Nanobody design against a cyanobacterial transcriptional repressor

An aspartate on a β-strand, close to a tyrosine and a histidine, marks this site on a transcriptional repressor from Cyanobacteriota. The binder is a nanobody, numbered sequentially along its chain, as is the target. All structures and outcomes here are computed by structure prediction, and none is measured.

Target sequence: MGKPTRSQQQVLALLDRLNRPVSAREIYDHLSRESRIGMATVYRALDALRREGTIKVGVRANGEAAYSPLPLDRHYLHCLHCGCDIPLAACPLGHNLQPLDPAIPFTVYYHTLEFFGVCGDCQGVAS

Starting nanobody: QVQLVESGGGLVQAGASLRLSCAASGSTVSFGTKAMGWYRQAPGKQRELVAAIVGKKDYTNYADSVKGRFTISRDRAKNMVYLQMNSLKPEDTAVYYCNFLYREDGEKYESWGQGTQVTVSS

Predicted complex (target, then binder):
Amino acid sequence: MGKPTRSQQQVLALLDRLNRPVSAREIYDHLSRESRIGMATVYRALDALRREGTIKVGVRANGEAAYSPLPLDRHYLHCLHCGCDIPLAACPLGHNLQPLDPAIPFTVYYHTLEFFGVCGDCQGVAS
Amino acid sequence: QVQLVESGGGLVQAGASLRLSCAASGSTVSFGTKAMGWYRQAPGKQRELVAAIVGKKDYTNYADSVKGRFTISRDRAKNMVYLQMNSLKPEDTAVYYCNFLYREDGEKYESWGQGTQVTVSS
Repeated sequence: MGKPTRSQQQVLALLDRLNRPVSAREIYDHLSRESRIGMATVYRALDALRREGTIKVGVRANGEAAYSPLPLDRHYLHCLHCGCDIPLAACPLGHNLQPLDPAIPFTVYYHTLEFFGVCGDCQGVAS
Repeated sequence: QVQLVESGGGLVQAGASLRLSCAASGSTVSFGTKAMGWYRQAPGKQRELVAAIVGKKDYTNYADSVKGRFTISRDRAKNMVYLQMNSLKPEDTAVYYCNFLYREDGEKYESWGQGTQVTVSS
């Protein structure tokens, strides 16, 4: 049963096309060129998709919420010296998304994982 | 803002080779040390990393499913990234996307191309 509404389909299709974090305002700006959709309807669609685990919500440096498709298997090594990000080809946790304690009633939709350190280029620079 | 344009996709027989190209352009961003890569998405599947090239020394990272068959490279002077795909299999069928990833002021920024279709028939 749980078919997405027309508004949810429009928002999700846009997020899949853009495939980057976007604000609710950016989503509204894109969709309002194509249809009669209101800002309140955009927020309701985003809230529904978030609650269903269909999208991820993050926060930009300026505090603004940003919405993106699920980031499964998009994990990174971040160099604190030069700022480069090295994408990992597979999740280091493997395919196990279940909670650590099976006695805890909890359904996992997604996780995020980043590692922070120093890359080979930066390690080669010693006094 | 970064623009990425892929080319080189097509329909080929199993065992054939293809070379994908990605031209990167943008007025304010240096490409020389940033992560560039190829992702792919088959119908009904999630987009997955195929290969990435990062840093001044061109460190490379490949998905297990393509190791030994695919080679990523780049031409820094032309801002081009390439994916040489050898020994193609039907399971390599997907839309292939070029990706540019960098971080500024603590925020990750990604740019994607429009994608190029690769279809491998048996």

At the start, the binder's CDR3 faces that aspartate, D85, along with target R74, Y76, H78 and E114. CDR2 covers target C84, I86 and P87 and reaches D121. Every change is to the binder, and each variant is compared with the baseline, the best design so far.

In the event of K57R, N61K and E110Q, predicted affinity decreases. In the baseline, binder K57 rests on target D121, N61 hydrogen-bonds to the backbone of target P87, and E110 forms a salt bridge with target R74. The variant has no reliable pose, so the cause is unclear.

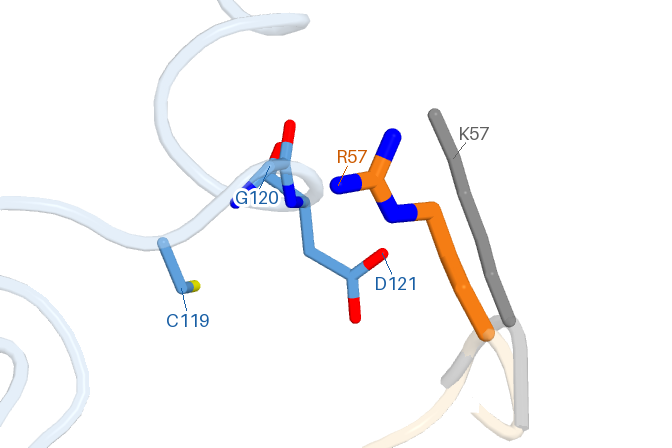
K57R near target C119, G120 and D121, overlaid on the baseline pose, with the old side chain gray, the new one orange and target residues blue. These views use one predicted model apiece and draw its polar contacts as dashes; the text follows the consensus of the predictions, so the two can differ.

As far as modelled binding goes, K57H, L101K and K108W are detrimental. CDR3 residues L101 and K108 both lie against target Y76 and D85, and no dependable pose survives. A charge at 101 or a bulky ring at 108 may fit that shared surface poorly.

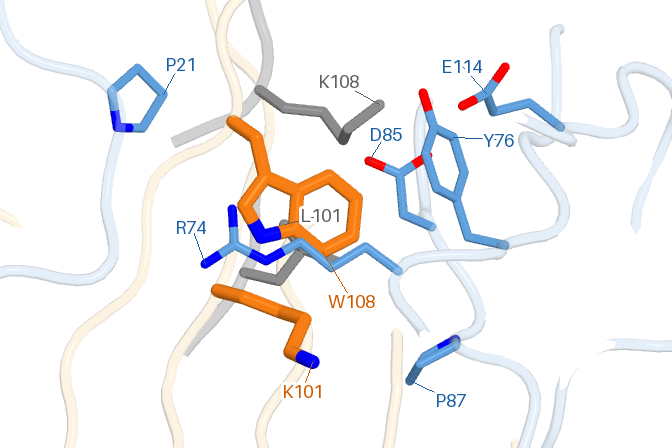
K108W and L101K with target R74, Y76, D85, P87 and E114.

Predicted binding after A52L, Y59H and R103E: reduced. The complex becomes uncertain. Binder R103 pairs with target D85 and E114, so a glutamate there would plausibly be repelled. Leucine may also crowd target P87, which binder A52 already touches.

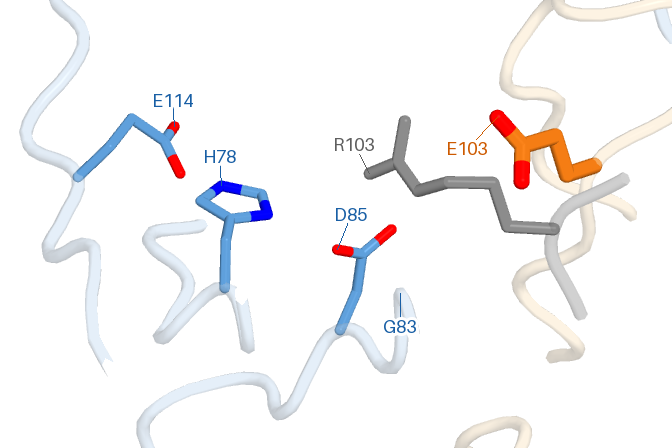
R103E with target H78, G83, D85 and E114.

Bearing L101K, D105E and E107T, the binder is expected to bind less strongly, and its placement is unresolved. Binder D105 and E107 only graze the target around R60, which makes the loss of L101's nonpolar contact with target Y76 the likelier cause.

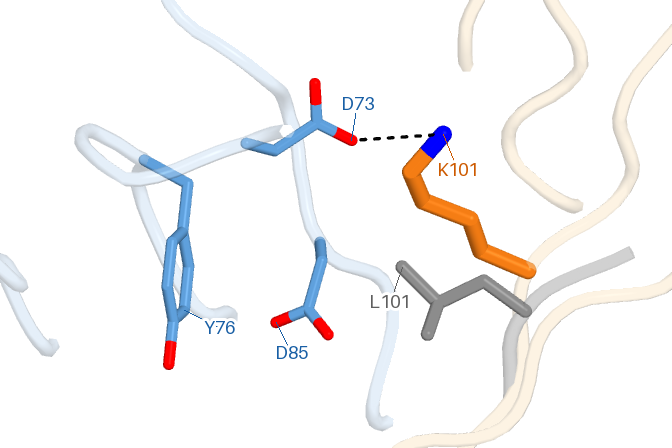
L101K with target D73, Y76 and D85.

With T33H, K56L and D105R, predicted affinity stays about the same. Binder L56 keeps the hydrogen bond that K56 makes to target D121, since it comes from the backbone. H33 in CDR1 only brushes target C82 and C84, and R105 finds no steady partner. The baseline stays.

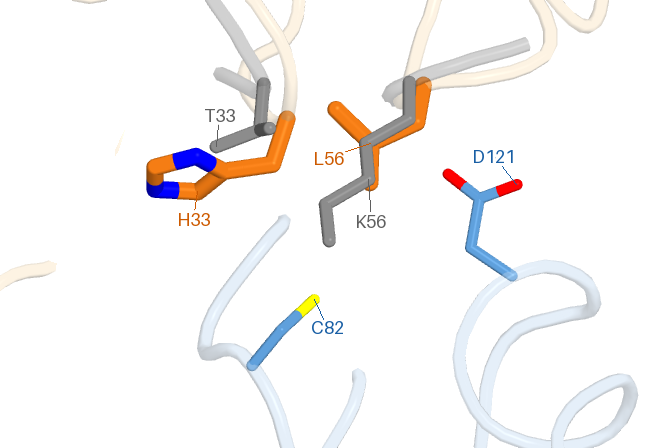
K56L and T33H with target C82 and D121.

For modelled binding, A35T, V54S and Y59W are beneficial. In CDR2, Y59 has no steady contact, whereas W59 lies across target G120, V125, A126 and S127 and hydrogen-bonds to D121. In CDR1, T35 turns a faint contact into a hydrogen bond to the target's D85 backbone and packing on P87. S54 gives up most of valine's contact with target C84 and I86.

The broad indole and the threonine hydroxyl probably outweigh that loss, though neither is tested alone. All three changes enter the baseline, where binder K57 also bonds to the target's tail at V125 and S127.

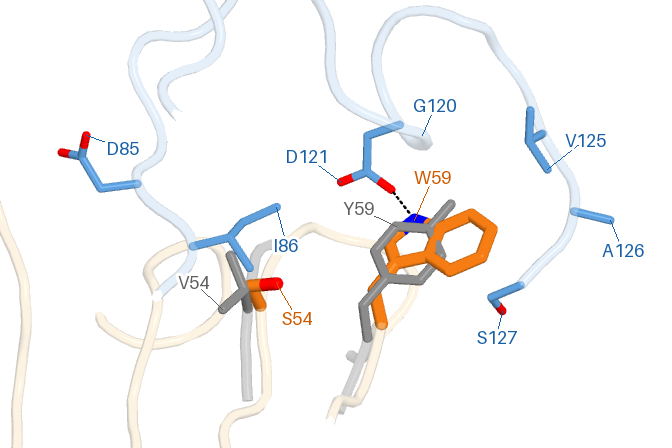
Y59W and V54S with target D85, I86, G120, D121, V125, A126 and S127.

Predicted binding after S54Q, W59E and N61F: weaker. Binder Q54 and F61 both settle on target I86, but phenylalanine cannot make N61's bond to the P87 backbone. E59 bonds to the target's G120 backbone without covering the tail as tryptophan does. Binder K57 also loses its bonds to the tail, and T35 its packing on target P87.

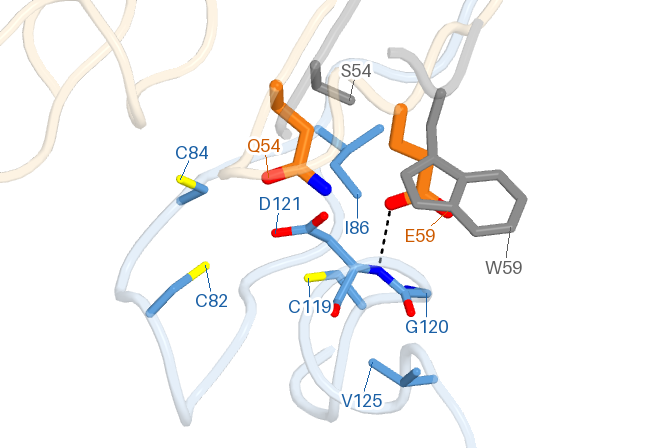
W59E and S54Q with target C84, I86, G120, D121 and V125.

Bearing G55H, K57N and E110V, the binder is predicted to bind much less strongly, with no trustworthy pose. Binder G55 sits close to target D121 and may have little room for a ring. Asparagine may be too short to reproduce K57's contacts with target D121 and S127.

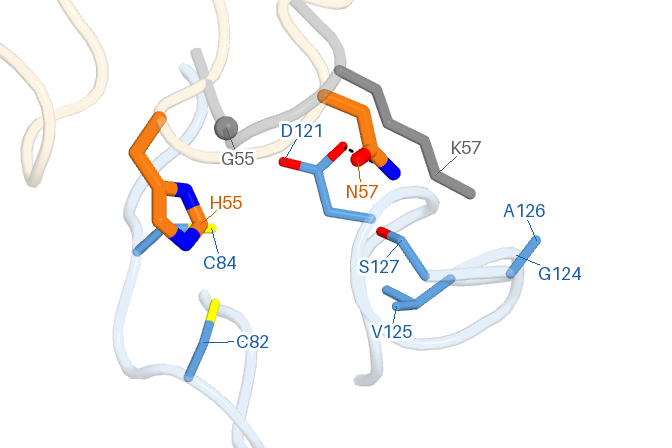
K57N and G55H with target C82, C84, D121 and G124 to S127.

In the event of K56I, R103Q and E107Y, expected affinity holds roughly level. Binder I56 keeps the backbone bond to target D121. Q103 replaces arginine's salt bridge with hydrogen bonds to target D85 and the G83 backbone, and still bonds to H78. Y107 stays on target R60 and trades a bond to A61 for one to E64, while binder K108 loses its salt bridge to target E114. Position 103 apparently needs no positive charge. The baseline is retained.

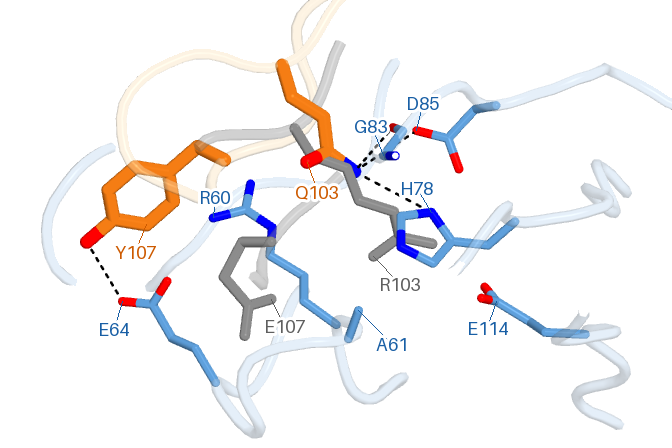
R103Q and E107Y with target R60, E64, H78, G83 and D85.

As far as predicted binding goes, A52L, S54W and K56N are strongly detrimental. The variant cannot be placed with confidence. Binder A52 and S54 are small residues facing target P87 and I86, and enlarging both may push CDR2 off that strand.

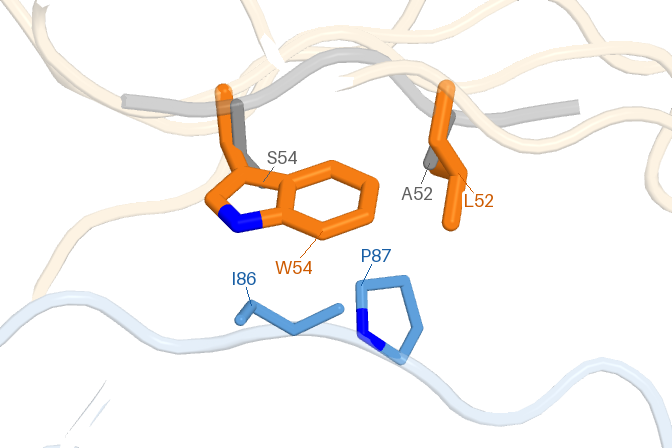
A52L and S54W with target I86 and P87.

Modelled binding after S54I, K56F and E107V: greatly reduced. No clear pose emerges. Valine cannot make E107's polar contacts near target R60 and A61, but the starting design accommodates a similar branched residue at 54, and 56 accepts other nonpolar side chains. The contacts do not explain so large a drop.

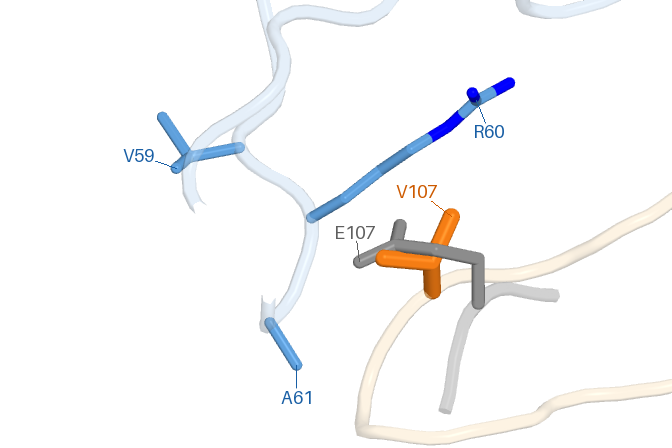
E107V with target V59, R60 and A61.

Carrying G55D, K56G and K57R, the binder is expected to bind more weakly. Its G56 loses the backbone bond to target D121, and R57 only skims that residue, with none of lysine's bonds to the tail. Binder W59 shifts from target D121, V125 and A126 toward I86, and binder D58 comes close to the like-charged D121. Moving the glycine may reshape the CDR2 turn.

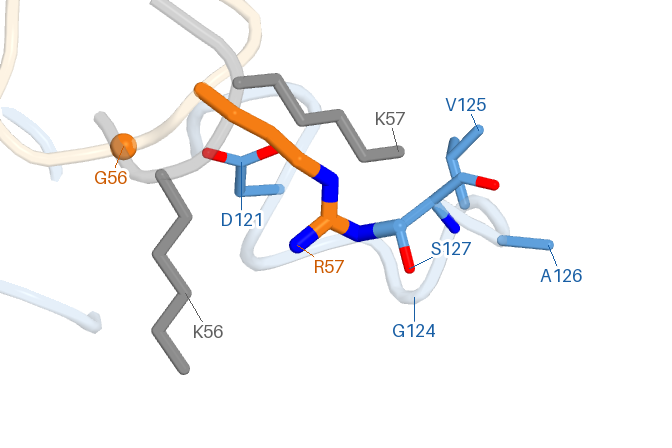
K57R and K56G with target D121 and G124 to S127.

With T35A, K57G and R103T, predicted affinity falls sharply, and the pose is indeterminate. Alanine at 35 removes the hydroxyl that can bond to the target's D85 backbone, and glycine removes the side chain lying on target D121 and S127. Threonine at 103 may be too short to reach the D85 side chain.

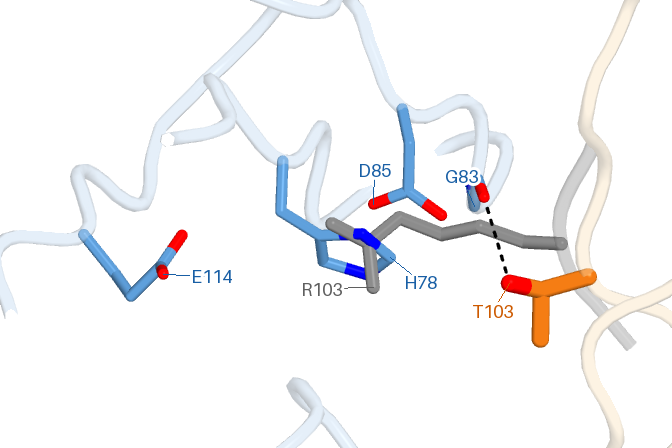
R103T with target H78, G83, D85 and E114.

For computed binding, K56R, K57H and K108W are very unfavorable. No convincing complex forms. H57 and W108 again appear together, so their effects cannot be separated. Rigid rings may be poor substitutes for flexible chains, both at the target's tail and over its Y76 and D85.

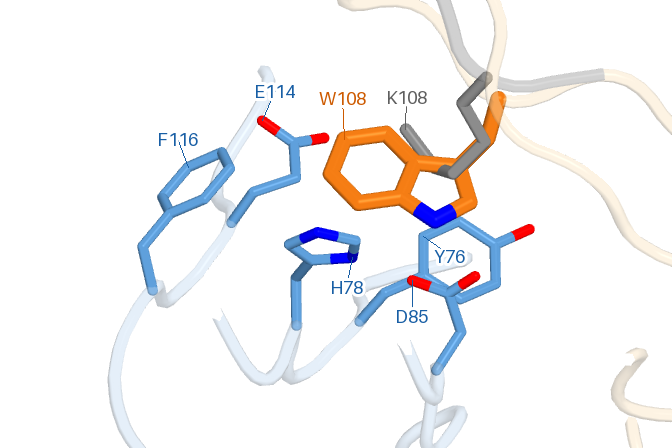
K108W with target Y76, H78, D85, E114 and F116.

Predicted binding after K56N, W59Y and N61D: much reduced. The binder finds no stable placement. Position 59 returns to tyrosine, which has no steady contact in the starting design. Aspartate at 61 lacks the amide hydrogen that asparagine can donate to the target's P87 backbone.

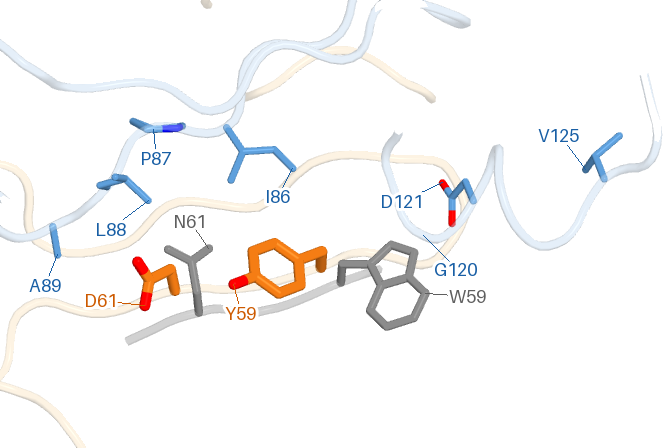
W59Y and N61D with target I86, P87, G120, D121 and V125.

Bearing R103H, K108M and E110M, the binder is predicted to bind much more strongly. Its H103 exchanges arginine's salt bridge and H78 contact for hydrogen bonds to target D85 and the G83 backbone. M108 lies on target Y76 and D85 as lysine does, without the salt bridge to E114. M110 gives up glutamate's bonds to target R74 and Y76 and rests on R20.

Uncharged side chains may be easier to bury here, since charges must shed water on binding. This is an inference, and the contacts alone do not account for the size of the gain. All three changes join the baseline.

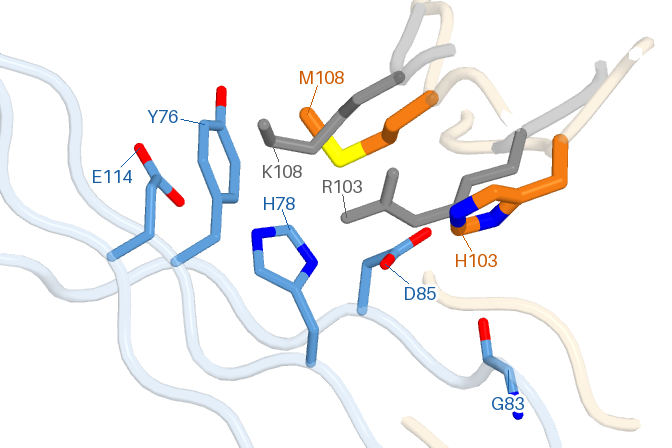
R103H and K108M with target Y76, H78, G83, D85 and E114.

In the event of T35Y, S54E and K56V, expected affinity drops steeply, and the pose is lost. Tyrosine is probably too large for T35's place against target D85 and P87. Glutamate at 54 would add a negative charge near that aspartate and the nonpolar I86.

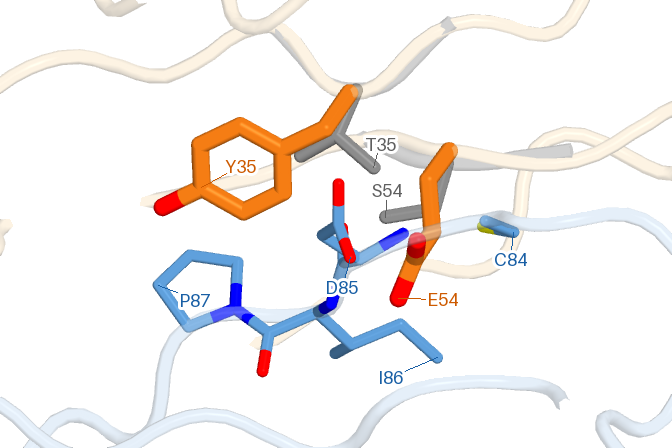
T35Y and S54E near target C84 to P87, overlaid on the baseline pose.

The best design carries A35T, V54S, Y59W, R103H, K108M and E110M. It is predicted to bind far better than the starting nanobody, with moderate confidence in the interface.

Final sequence: QVQLVESGGGLVQAGASLRLSCAASGSTVSFGTKTMGWYRQAPGKQRELVAAISGKKDWTNYADSVKGRFTISRDRAKNMVYLQMNSLKPEDTAVYYCNFLYHEDGEMYMSWGQGTQVTVSS

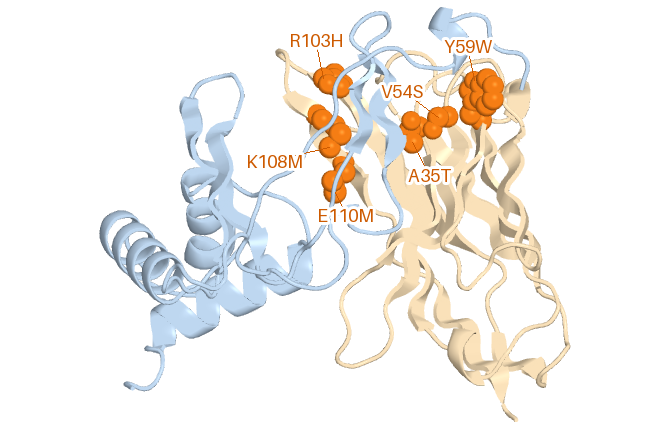
The final complex, with the target pale blue, the binder pale orange and side chains that differ from the start as orange spheres.

Along the target's D85 to P87 strand, the predictions favor compact binder residues: threonine at 35 and asparagine at 61 to bond with its backbone, alanine at 52 and a small residue at 54. Around target Y76 and D85, they favor a largely uncharged CDR3, with leucine at 101, a hydrogen-bonding histidine at 103 and methionine at 108, plus methionine at 110 toward target R20. At target D121 and the tail, they favor tryptophan at 59, lysine at 57 and glycine at 55. Position 56 contributes through its backbone and accepts leucine or isoleucine.

The predictions argue against bulky residues at 35, 52, 54 or 108, lysine at 101, an acid at 103, and replacing K57, W59 or N61. Every change is made alongside others, so these preferences are firmer for the combinations than for any single position.